Scientist: The target is a Trm112 family protein from bacteria, and the stretch shown may be one domain of it: MPIKDELLKILCCPVSKETVRMMTKKELEQVNSHITDSSCILIEFRSVGGEIIDQKLEEGLITIDEKIIYQVRNNIPHMIPEQGIYVPIDFQFTQLEAT
The starting binder, a nanobody, is: QVQLVESGGGLVQAGGSLRLSCAASGNIHDDYVMGWYRQTPGSQRELVATIVAKGKIFAGNTNYVDSVKGRFTISGDNAKNTVYLQMSSLKPEDTAVYYCNLRDIDYSRYEVYQYWGQGTQVTVSS

The two are predicted to dock like this:
């Protein structure tokens, strides 16, 4: 089932309380390219619970301040605090440049 | 379209203070993030600080890079649609071009649109 927009408006990050949104396709590709790049030691995605993320994300929710990601698998958001994924401070998403 | 107009840069002695301003205008959605980045020659732009607007109100989370925590404060003025970066206890390593940034959130298309200001130079002399 796709996540309803009305549910997204009331969801918040269980760690920071910030509003979440769906990750863009571009954001998801950027994260996954770093996860699958065996030479990418400088950028490490780690869960709040301490696990290194080494499998591609299917979809994700991200805090609107771009600090924490939650996985969405089979259209189910996994909003458990320890399963949040920190966006590294030196990782910057490329967004669509608007005119 | 969105326009960002920065002001407040300049030359200041170490230990001094500056306040940067960034006024946003144009057609912006209800939820967006404004912030300040800085760049020295030969480096990528570095995040300095962000503030979240929800329902066009600057009441969301703030975030700072560690090197400026306790010295810099980001804030917003809803009436002027303007964010400020108050910089105190300035150090020579804070010397950079400071860029205002806005990330406009389009929930309906699952997109984020990014806008940059032209940049304002901050120079901290020892």
């Amino acid at each position: 089932m796709p996540i309803k927009d009305e549910l997204l408006k009331i969801l918040c990050c269980p760690v920071s309380k910030e509003t979440v949104r769906m990750m863009t396709k571009k954001e998801l590709e950027q994260v996954n390219s770093h996860i699958t790049d065996s030479s990418c030691i400088l950028i490490e995605f780690r869960s709040v619970g301490g696990e290194i993320i080494d499998q591609k994300l299917e979809e994700g929710l991200i805090t609107i301040d771009e600090k924490i990601i939650y996985q969405v698998r089979n259209n189910i958001p996994h909003m458990i605090p320890e399963q949040g994924i920190y966006v590294p401070i030196d990782f910057q998403f490329t967004q669509l440049e608007a005119t | 379209q969105v326009q960002l107009v920065e002001s407040g840069g300049g030359l200041v002695q170490a230990g001094g203070s500056l306040r940067l301003s960034c006024a946003a205008s144009g057609n912006i959605h209800d939820d967006y993030v404004m912030g300040w980045y800085r760049q020295t020659p030969g480096s990528q732009r570095e995040l300095v600080a962000t503030i979240v607007a929800k329902g066009k109100i600057f009441a969301g989370n703030t975030n700072y890079v560690d090197s400026v925590k306790g010295r810099f404060t980001i804030s917003g003025d809803n009436a002027k649609n303007t964010v400020y970066l108050q910089m105190s206890s300035l150090k020579p390593e804070d010397t950079a071009v400071y860029y205002c940034n806005l990330r406009d959130i389009d929930y309906s298309r699952y997109e984020v649109y990014q806008y940059w200001g032209q940049g304002t130079q901050v120079t901290v002399s020892s």
Nobody has measured binding here: the structures and the affinity outcomes we discuss are all computed predictions. The first mutation is glycine in place of Val52, in CDR2, one of the binder's three variable loops. What happens?

Colleague: Predicted affinity falls sharply, so the parent sequence stays as it is. Residues are counted straight along the chain, by the way, not by an antibody numbering scheme. In the parent, the binder's Val52 rests against Glu18, Ile64 and Asp65 of the target. For the mutant, the model settles on no reliable pose, so there are no new contacts to compare. A likely reason is that glycine has no side chain with which to replace valine's greasy contact.

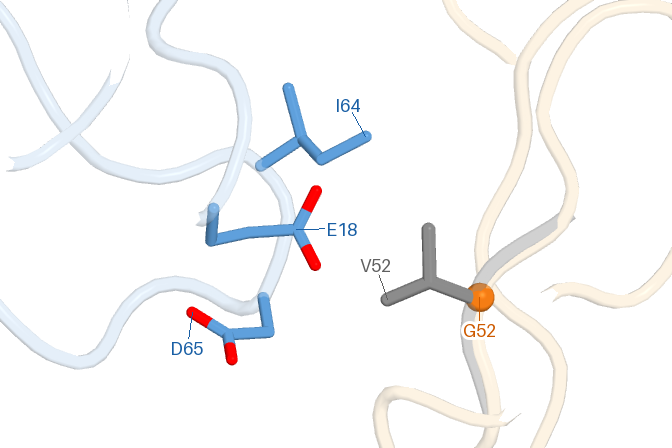
Glycine in place of Val52, laid onto the parent's pose, with target residues Glu18, Ile64 and Asp65; the old side chain is gray, the new one orange and the target's residues blue. Here and below, any dashes link polar atoms that lie close in one sampled model; some don't hold up in repeat predictions, and the text doesn't count them.

Scientist: Next is valine in place of Ile105, in CDR3. How does that mutant compare?

Colleague: It scores level with the parent sequence, which is therefore kept. Ile105 touches the target's Arg21 and Ile64; the valine keeps Arg21 but loses Ile64. Valine is also hydrophobic, only slightly smaller, which probably explains why so little changes in the prediction.

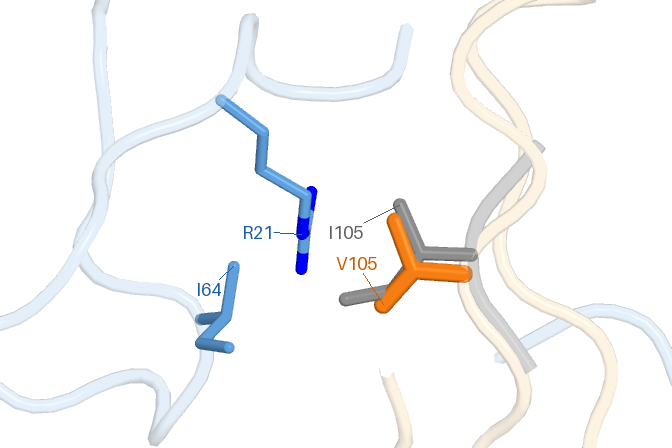
Valine in place of Ile105, with target residues Arg21 and Ile64.

Scientist: Also in CDR3, histidine in place of Tyr110. Which way does it go?

Colleague: Predicted affinity rises, and the mutation is carried forward. Both side chains make the same listed contact, with the target's Met22. Histidine is smaller and more polar than tyrosine but still aromatic, so the ring that meets the methionine is retained. That accounts for the contact surviving, not for the gain, which the contacts leave unexplained.

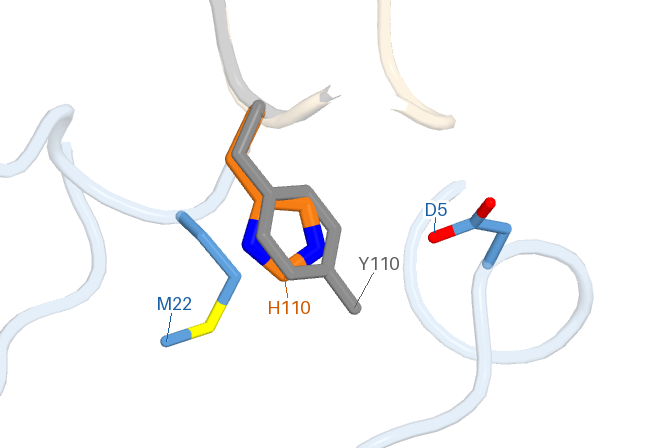
Histidine in place of Tyr110, with target residues Asp5 and Met22.

Scientist: With His110 now in the parent sequence, consider tyrosine in place of Arg103, again in CDR3. What is the outcome?

Colleague: The mutant scores far below the parent, and Arg103 stays. That arginine lies against Glu66 of the target and forms a salt bridge with it. With tyrosine there, the model offers no pose worth trusting. Tyrosine is large, but it has no positive charge to pair with the glutamate, and that is probably what hurts.

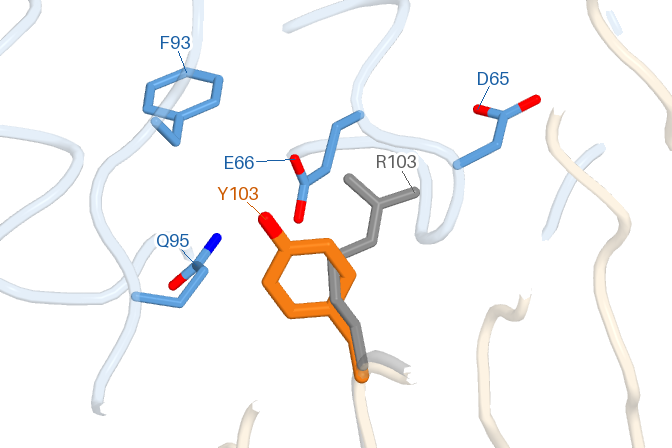
Tyrosine in place of Arg103, laid onto the parent's pose, with target residues Asp65, Glu66, Phe93 and Gln95.

Scientist: Then threonine in place of Tyr107, also in CDR3. Does the prediction move?

Colleague: Yes, predicted affinity decreases, and the mutation is dropped. Tyr107 packs against the target's Arg21, whereas the threonine only grazes Asp5. Elsewhere on the binder, Val112 loses its own contact with Arg21. The likely cause is size: threonine is much smaller than tyrosine and has no aromatic ring to cover the arginine.

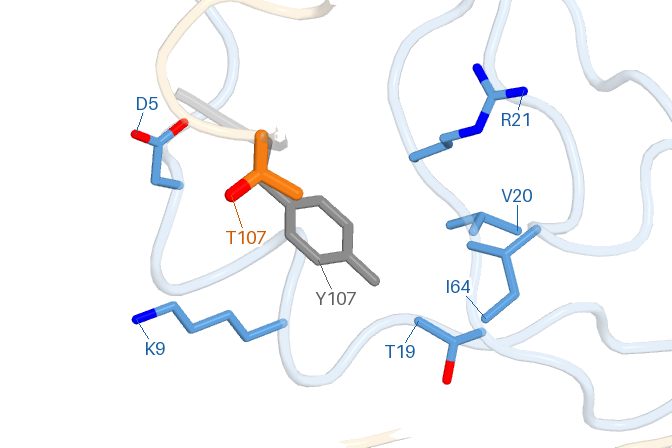
Threonine in place of Tyr107, with target residues Asp5, Lys9, Thr19, Val20, Arg21 and Ile64.

Scientist: Back in CDR2, the mutation is glutamine in place of Lys54. How does it fare?

Colleague: It scores below the parent sequence, so Lys54 remains. The lysine forms a salt bridge with the target's Glu18 and leans on Ile64. Glutamine keeps Ile64 and gains a hydrogen bond to Thr19, but the salt bridge is gone. Two backbone hydrogen bonds also vanish elsewhere: Arg45 to Gln92, and Val112 with Leu96. Glutamine is polar but uncharged, so it probably cannot make up for the lost charge pairing with Glu18.

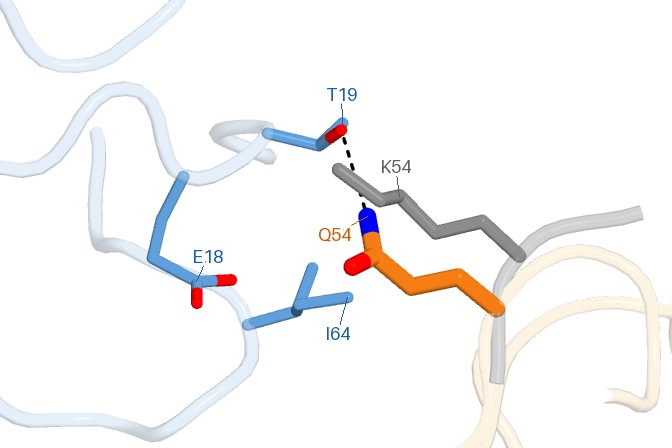
Glutamine in place of Lys54, with target residues Glu18, Thr19 and Ile64.

Scientist: Now CDR1, with isoleucine in place of Val33. What does the extra bulk do?

Colleague: Predicted affinity falls, and the valine is kept. Val33 makes only slight contact with the target's Ile64 and Asp65, while the isoleucine packs properly against Ile64. On paper that looks like an improvement, one hydrophobic side chain meeting another, so the contacts don't explain the drop. It is a useful warning that a fuller contact list need not mean a better prediction.

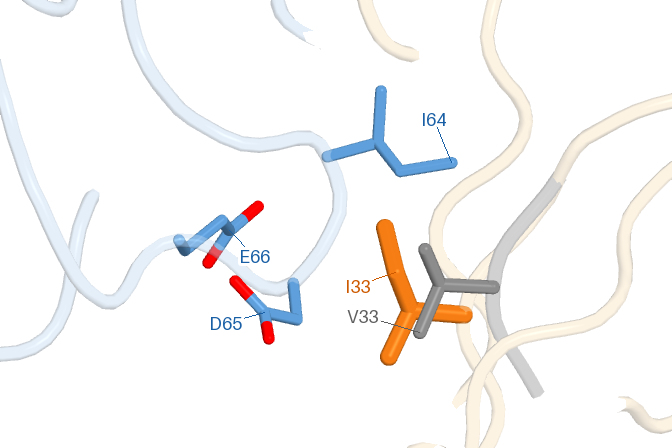
Isoleucine in place of Val33, with target residues Ile64, Asp65 and Glu66.

Scientist: In CDR3, phenylalanine in place of Tyr115. Does losing the hydroxyl matter?

Colleague: Hardly at all: predicted affinity holds steady, and the parent sequence is unchanged. Tyrosine and phenylalanine both pack against Ala98 of the target. Since the two differ only by that hydroxyl, it probably contributes little here.

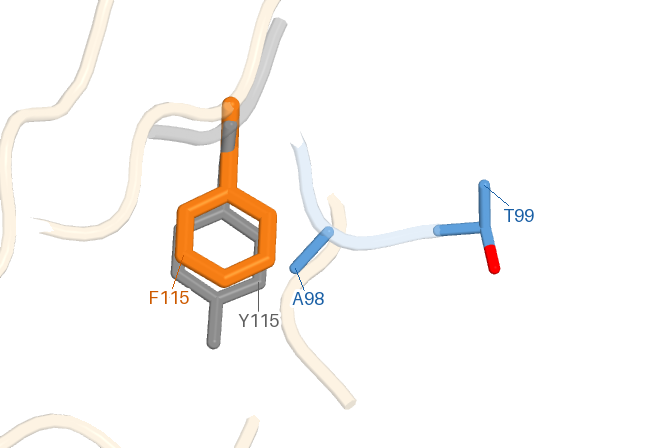
Phenylalanine in place of Tyr115, with target residues Ala98 and Thr99.

Scientist: This mutant has two mutations together, both in CDR3: threonine in place of Arg103 and tryptophan in place of Tyr113. Where does it land?

Colleague: Far below the parent sequence, so neither mutation is kept. In the parent, Arg103 has its salt bridge and packing with Glu66, and Tyr113 sits against Leu96. The model finds no dependable pose for the double mutant. Threonine carries no charge to pair with Glu66, which is a plausible cause, since tyrosine at 103 also fails. Still, the tryptophan is never tried alone, so its share of the loss is unknown.

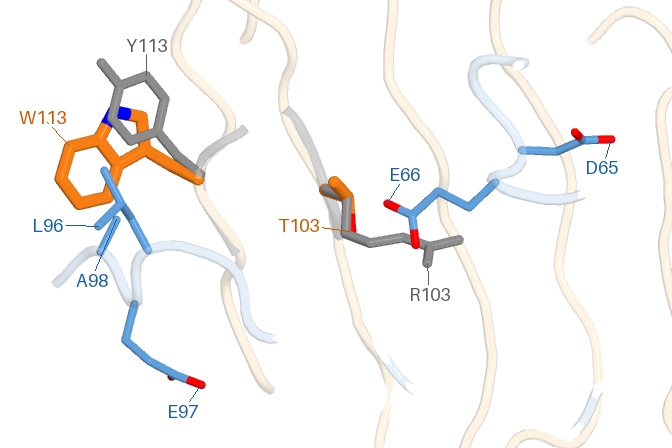
Threonine in place of Arg103 and tryptophan in place of Tyr113, laid onto the parent's pose, with target residues Asp65, Glu66, Leu96, Glu97 and Ala98.

Scientist: Position 33 in CDR1 comes up again, this time with methionine in place of Val33. What changes?

Colleague: Almost nothing in the ranking; predicted affinity stays about where it is, and Val33 remains. The contacts do shift. Valine's light touch on Ile64 and Asp65 becomes packing against Asp65 and Glu66, and the binder's Arg103 also picks up Gln95. Methionine is longer, so it can plausibly reach more of the target, but its new neighbours are acidic and offer a hydrophobic side chain little. The added contacts bring no predicted benefit.

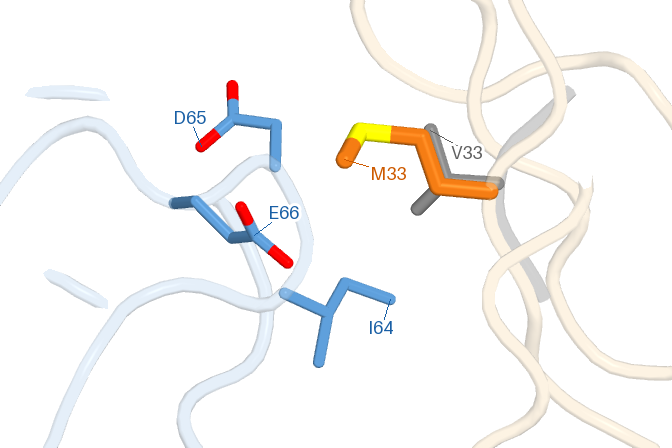
Methionine in place of Val33, with target residues Ile64, Asp65 and Glu66.

Scientist: What about histidine in place of Arg103, in CDR3?

Colleague: Predicted affinity drops steeply, and the arginine stays. Once more the parent's salt bridge and packing with Glu66 are at stake, and once more the mutant gets no pose the model is sure of. Histidine is shorter than arginine and mostly uncharged at neutral pH, so it is probably a poor partner for the glutamate.

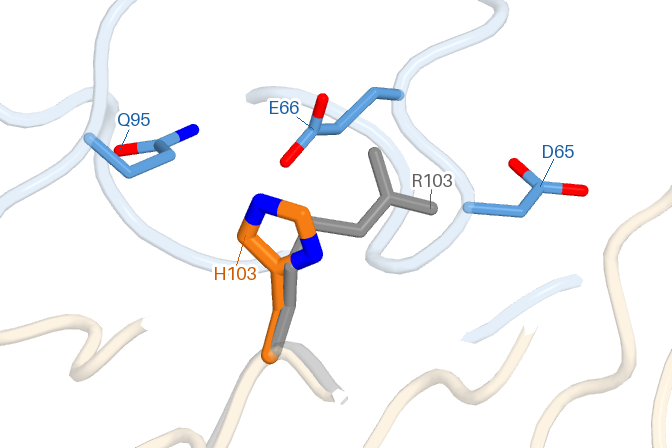
Histidine in place of Arg103, laid onto the parent's pose, with target residues Asp65, Glu66 and Gln95.

Scientist: Further along CDR3, glutamine in place of Val112. Does a polar side chain work there?

Colleague: Not according to the prediction: the mutant scores far below the parent sequence, and Val112 is retained. The valine packs against the target's Arg21 and Gln95, and its backbone shares a hydrogen bond with the backbone of Leu96. No credible pose emerges for the glutamine mutant. A longer, polar side chain probably suits a spot filled by a compact hydrophobic one badly.

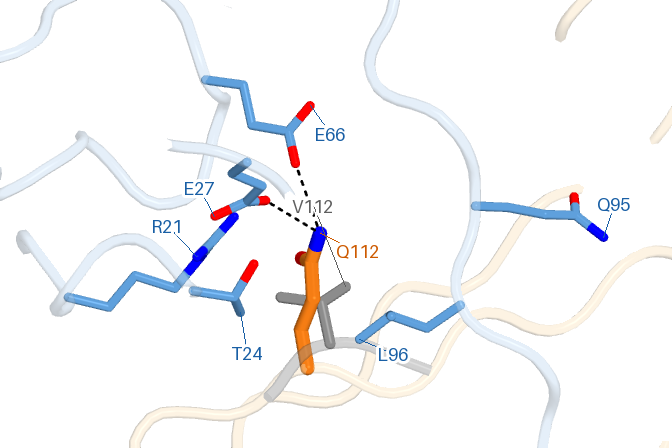
Glutamine in place of Val112, with target residues Arg21, Thr24, Glu27, Glu66, Gln95 and Leu96.

Scientist: In CDR1, tyrosine in place of Asp31. Which way does predicted affinity go?

Colleague: It increases, and Tyr31 joins His110 in the parent sequence. Asp31 has no steady contact with the target, whereas the tyrosine packs against Lys9. Other binder residues gain too: Lys54 adds a hydrogen bond to Thr19, and Tyr107 now packs against Asp5 and Leu8. Tyrosine's large aromatic side chain probably gives this loop a surface that the small, charged aspartate lacks.

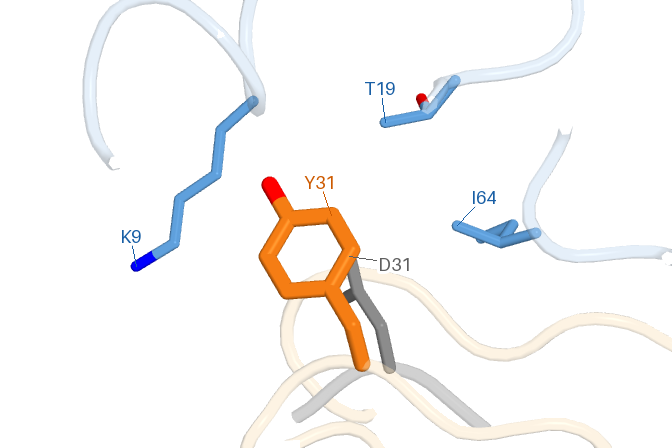
Tyrosine in place of Asp31, with target residues Lys9, Thr19 and Ile64.

Scientist: With Tyr31 in place, valine for Ile105 in CDR3 is tried a second time. Is the answer different?

Colleague: No, the mutant still scores about level with the parent, and the isoleucine stays. As before, position 105 keeps Arg21 and gives up Ile64. This time Tyr31 picks up contacts with Thr19 and Ile64, which may offset that loss. The two side chains are so alike in size and character that a near tie is unsurprising.

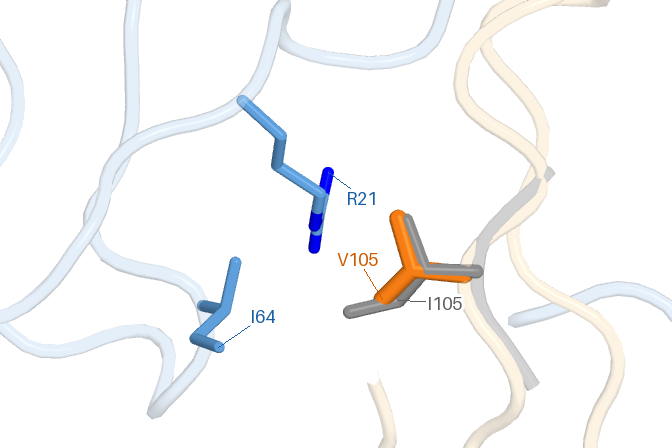
Valine in place of Ile105 in the parent carrying Tyr31, with target residues Arg21 and Ile64.

Scientist: Serine in place of Val112, in CDR3. Does a smaller side chain fare any differently from glutamine?

Colleague: It doesn't: predicted affinity plunges, and Val112 is kept. The valine touches Arg21, Thr24 and Gln95 of the target, and with serine the model again commits to no pose. Glutamine is larger than valine and serine smaller, yet both fail. What they share is polarity, so the position probably needs a hydrophobic side chain.

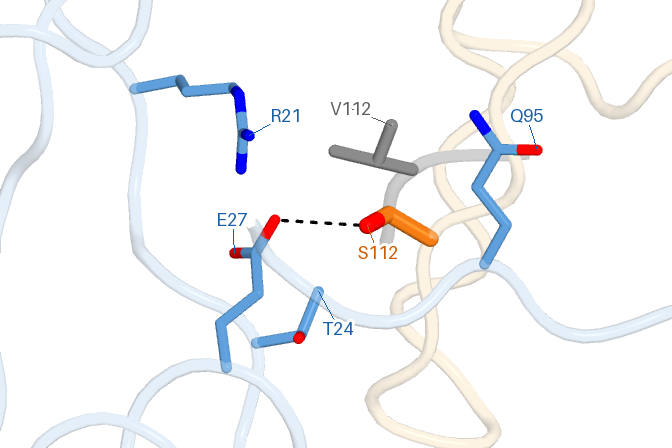
Serine in place of Val112, with target residues Arg21, Thr24, Glu27 and Gln95.

Scientist: And serine in place of His110, the CDR3 residue carried forward earlier?

Colleague: The mutant scores far below the parent sequence, so His110 stays. The histidine packs against Met22; for serine, the predicted pose is too uncertain to read. Serine is small and has no ring, so it probably cannot cover the methionine as the tyrosine and histidine do.

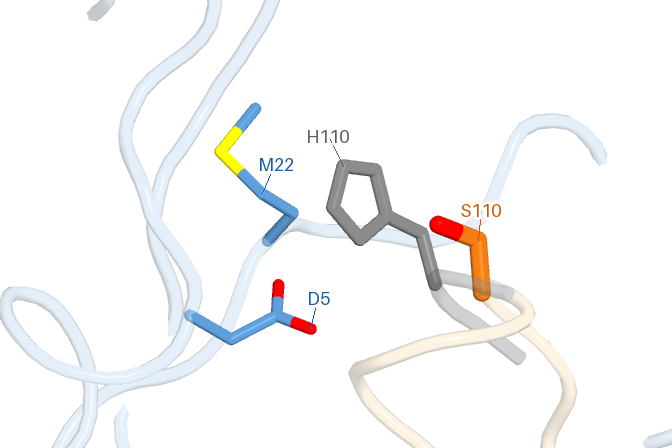
Serine in place of His110, laid onto the parent's pose, with target residues Asp5 and Met22.

Scientist: Another pair in CDR3: lysine in place of Arg103, together with leucine in place of Tyr115. What is the result?

Colleague: Predicted affinity rises, and both mutations are carried forward. Lys103 keeps both the packing and the salt bridge with Glu66, as expected of another long, positively charged side chain. Leu115 only brushes Ala98, where the tyrosine packed against it, and the binder's Trp116 loses a hydrogen bond to Glu97. So the contacts show what is preserved, not where the gain comes from, and neither mutation can claim it alone.

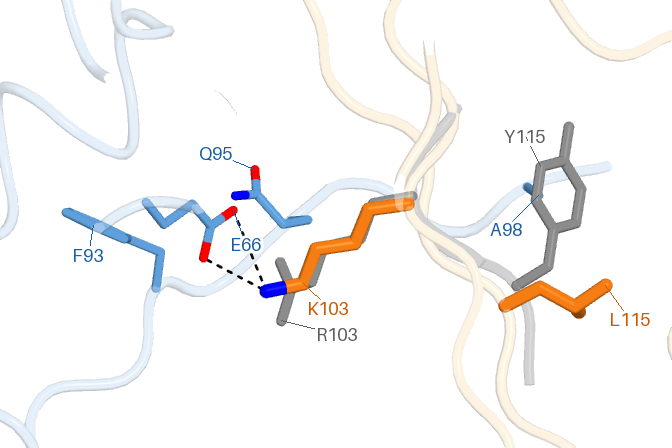
Lysine in place of Arg103 and leucine in place of Tyr115, with target residues Glu66, Phe93, Gln95 and Ala98.

Scientist: Which sequence is the overall best, then?

Colleague: This last mutant, with Tyr31, Lys103, His110 and Leu115. It scores far above the starting nanobody, and its predicted interface is confident. The full sequence is: QVQLVESGGGLVQAGGSLRLSCAASGNIHDYYVMGWYRQTPGSQRELVATIVAKGKIFAGNTNYVDSVKGRFTISGDNAKNTVYLQMSSLKPEDTAVYYCNLKDIDYSRHEVYQLWGQGTQVTVSS

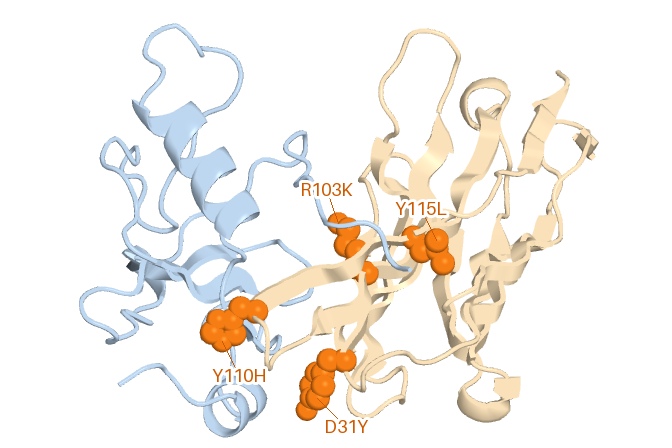
The whole final complex, with the target in pale blue, the binder in pale orange, and the side chains that differ from the start as orange spheres.

Scientist: What does this target want from a binder?

Colleague: The predictions favor positive charge facing its acidic residues. Position 103 needs a long, positively charged side chain for Glu66: arginine and lysine serve, while tyrosine and histidine fail, as does threonine in a double mutant. Lysine at 54 does a similar job at Glu18, and uncharged glutamine is weaker.

They also favor hydrophobic side chains at 52 and 112. Val52 meets Glu18 and Ile64, and glycine there is ruinous; Val112 meets Arg21 and Gln95, and polar replacements fail. Position 105 accepts isoleucine or valine.

Aromatic side chains suit three places: tyrosine at 31 against Lys9, tyrosine at 107 across Asp5, Leu8, Lys9 and Arg21, and histidine, ahead of tyrosine, at 110 against Met22. Small replacements at 107 and 110 lose out, severely at 110.

Scientist: And where is there freedom, or doubt?

Colleague: Position 115 tolerates phenylalanine, and leucine is acceptable alongside Lys103, though its own effect is untested. At 33, valine is best left alone: methionine gains nothing and isoleucine does worse, for no clear reason. Tryptophan at 113 remains unresolved.

Backbone hydrogen bonds from Val112 and Gln114 to the target's Leu96 and Ala98 also run through the final interface, so a sensible course is to leave that stretch of CDR3 undisturbed. Above all, the predictions favor keeping the charge at 103 and the hydrophobic side chain at 112, and they caution against judging a mutation by its number of contacts alone.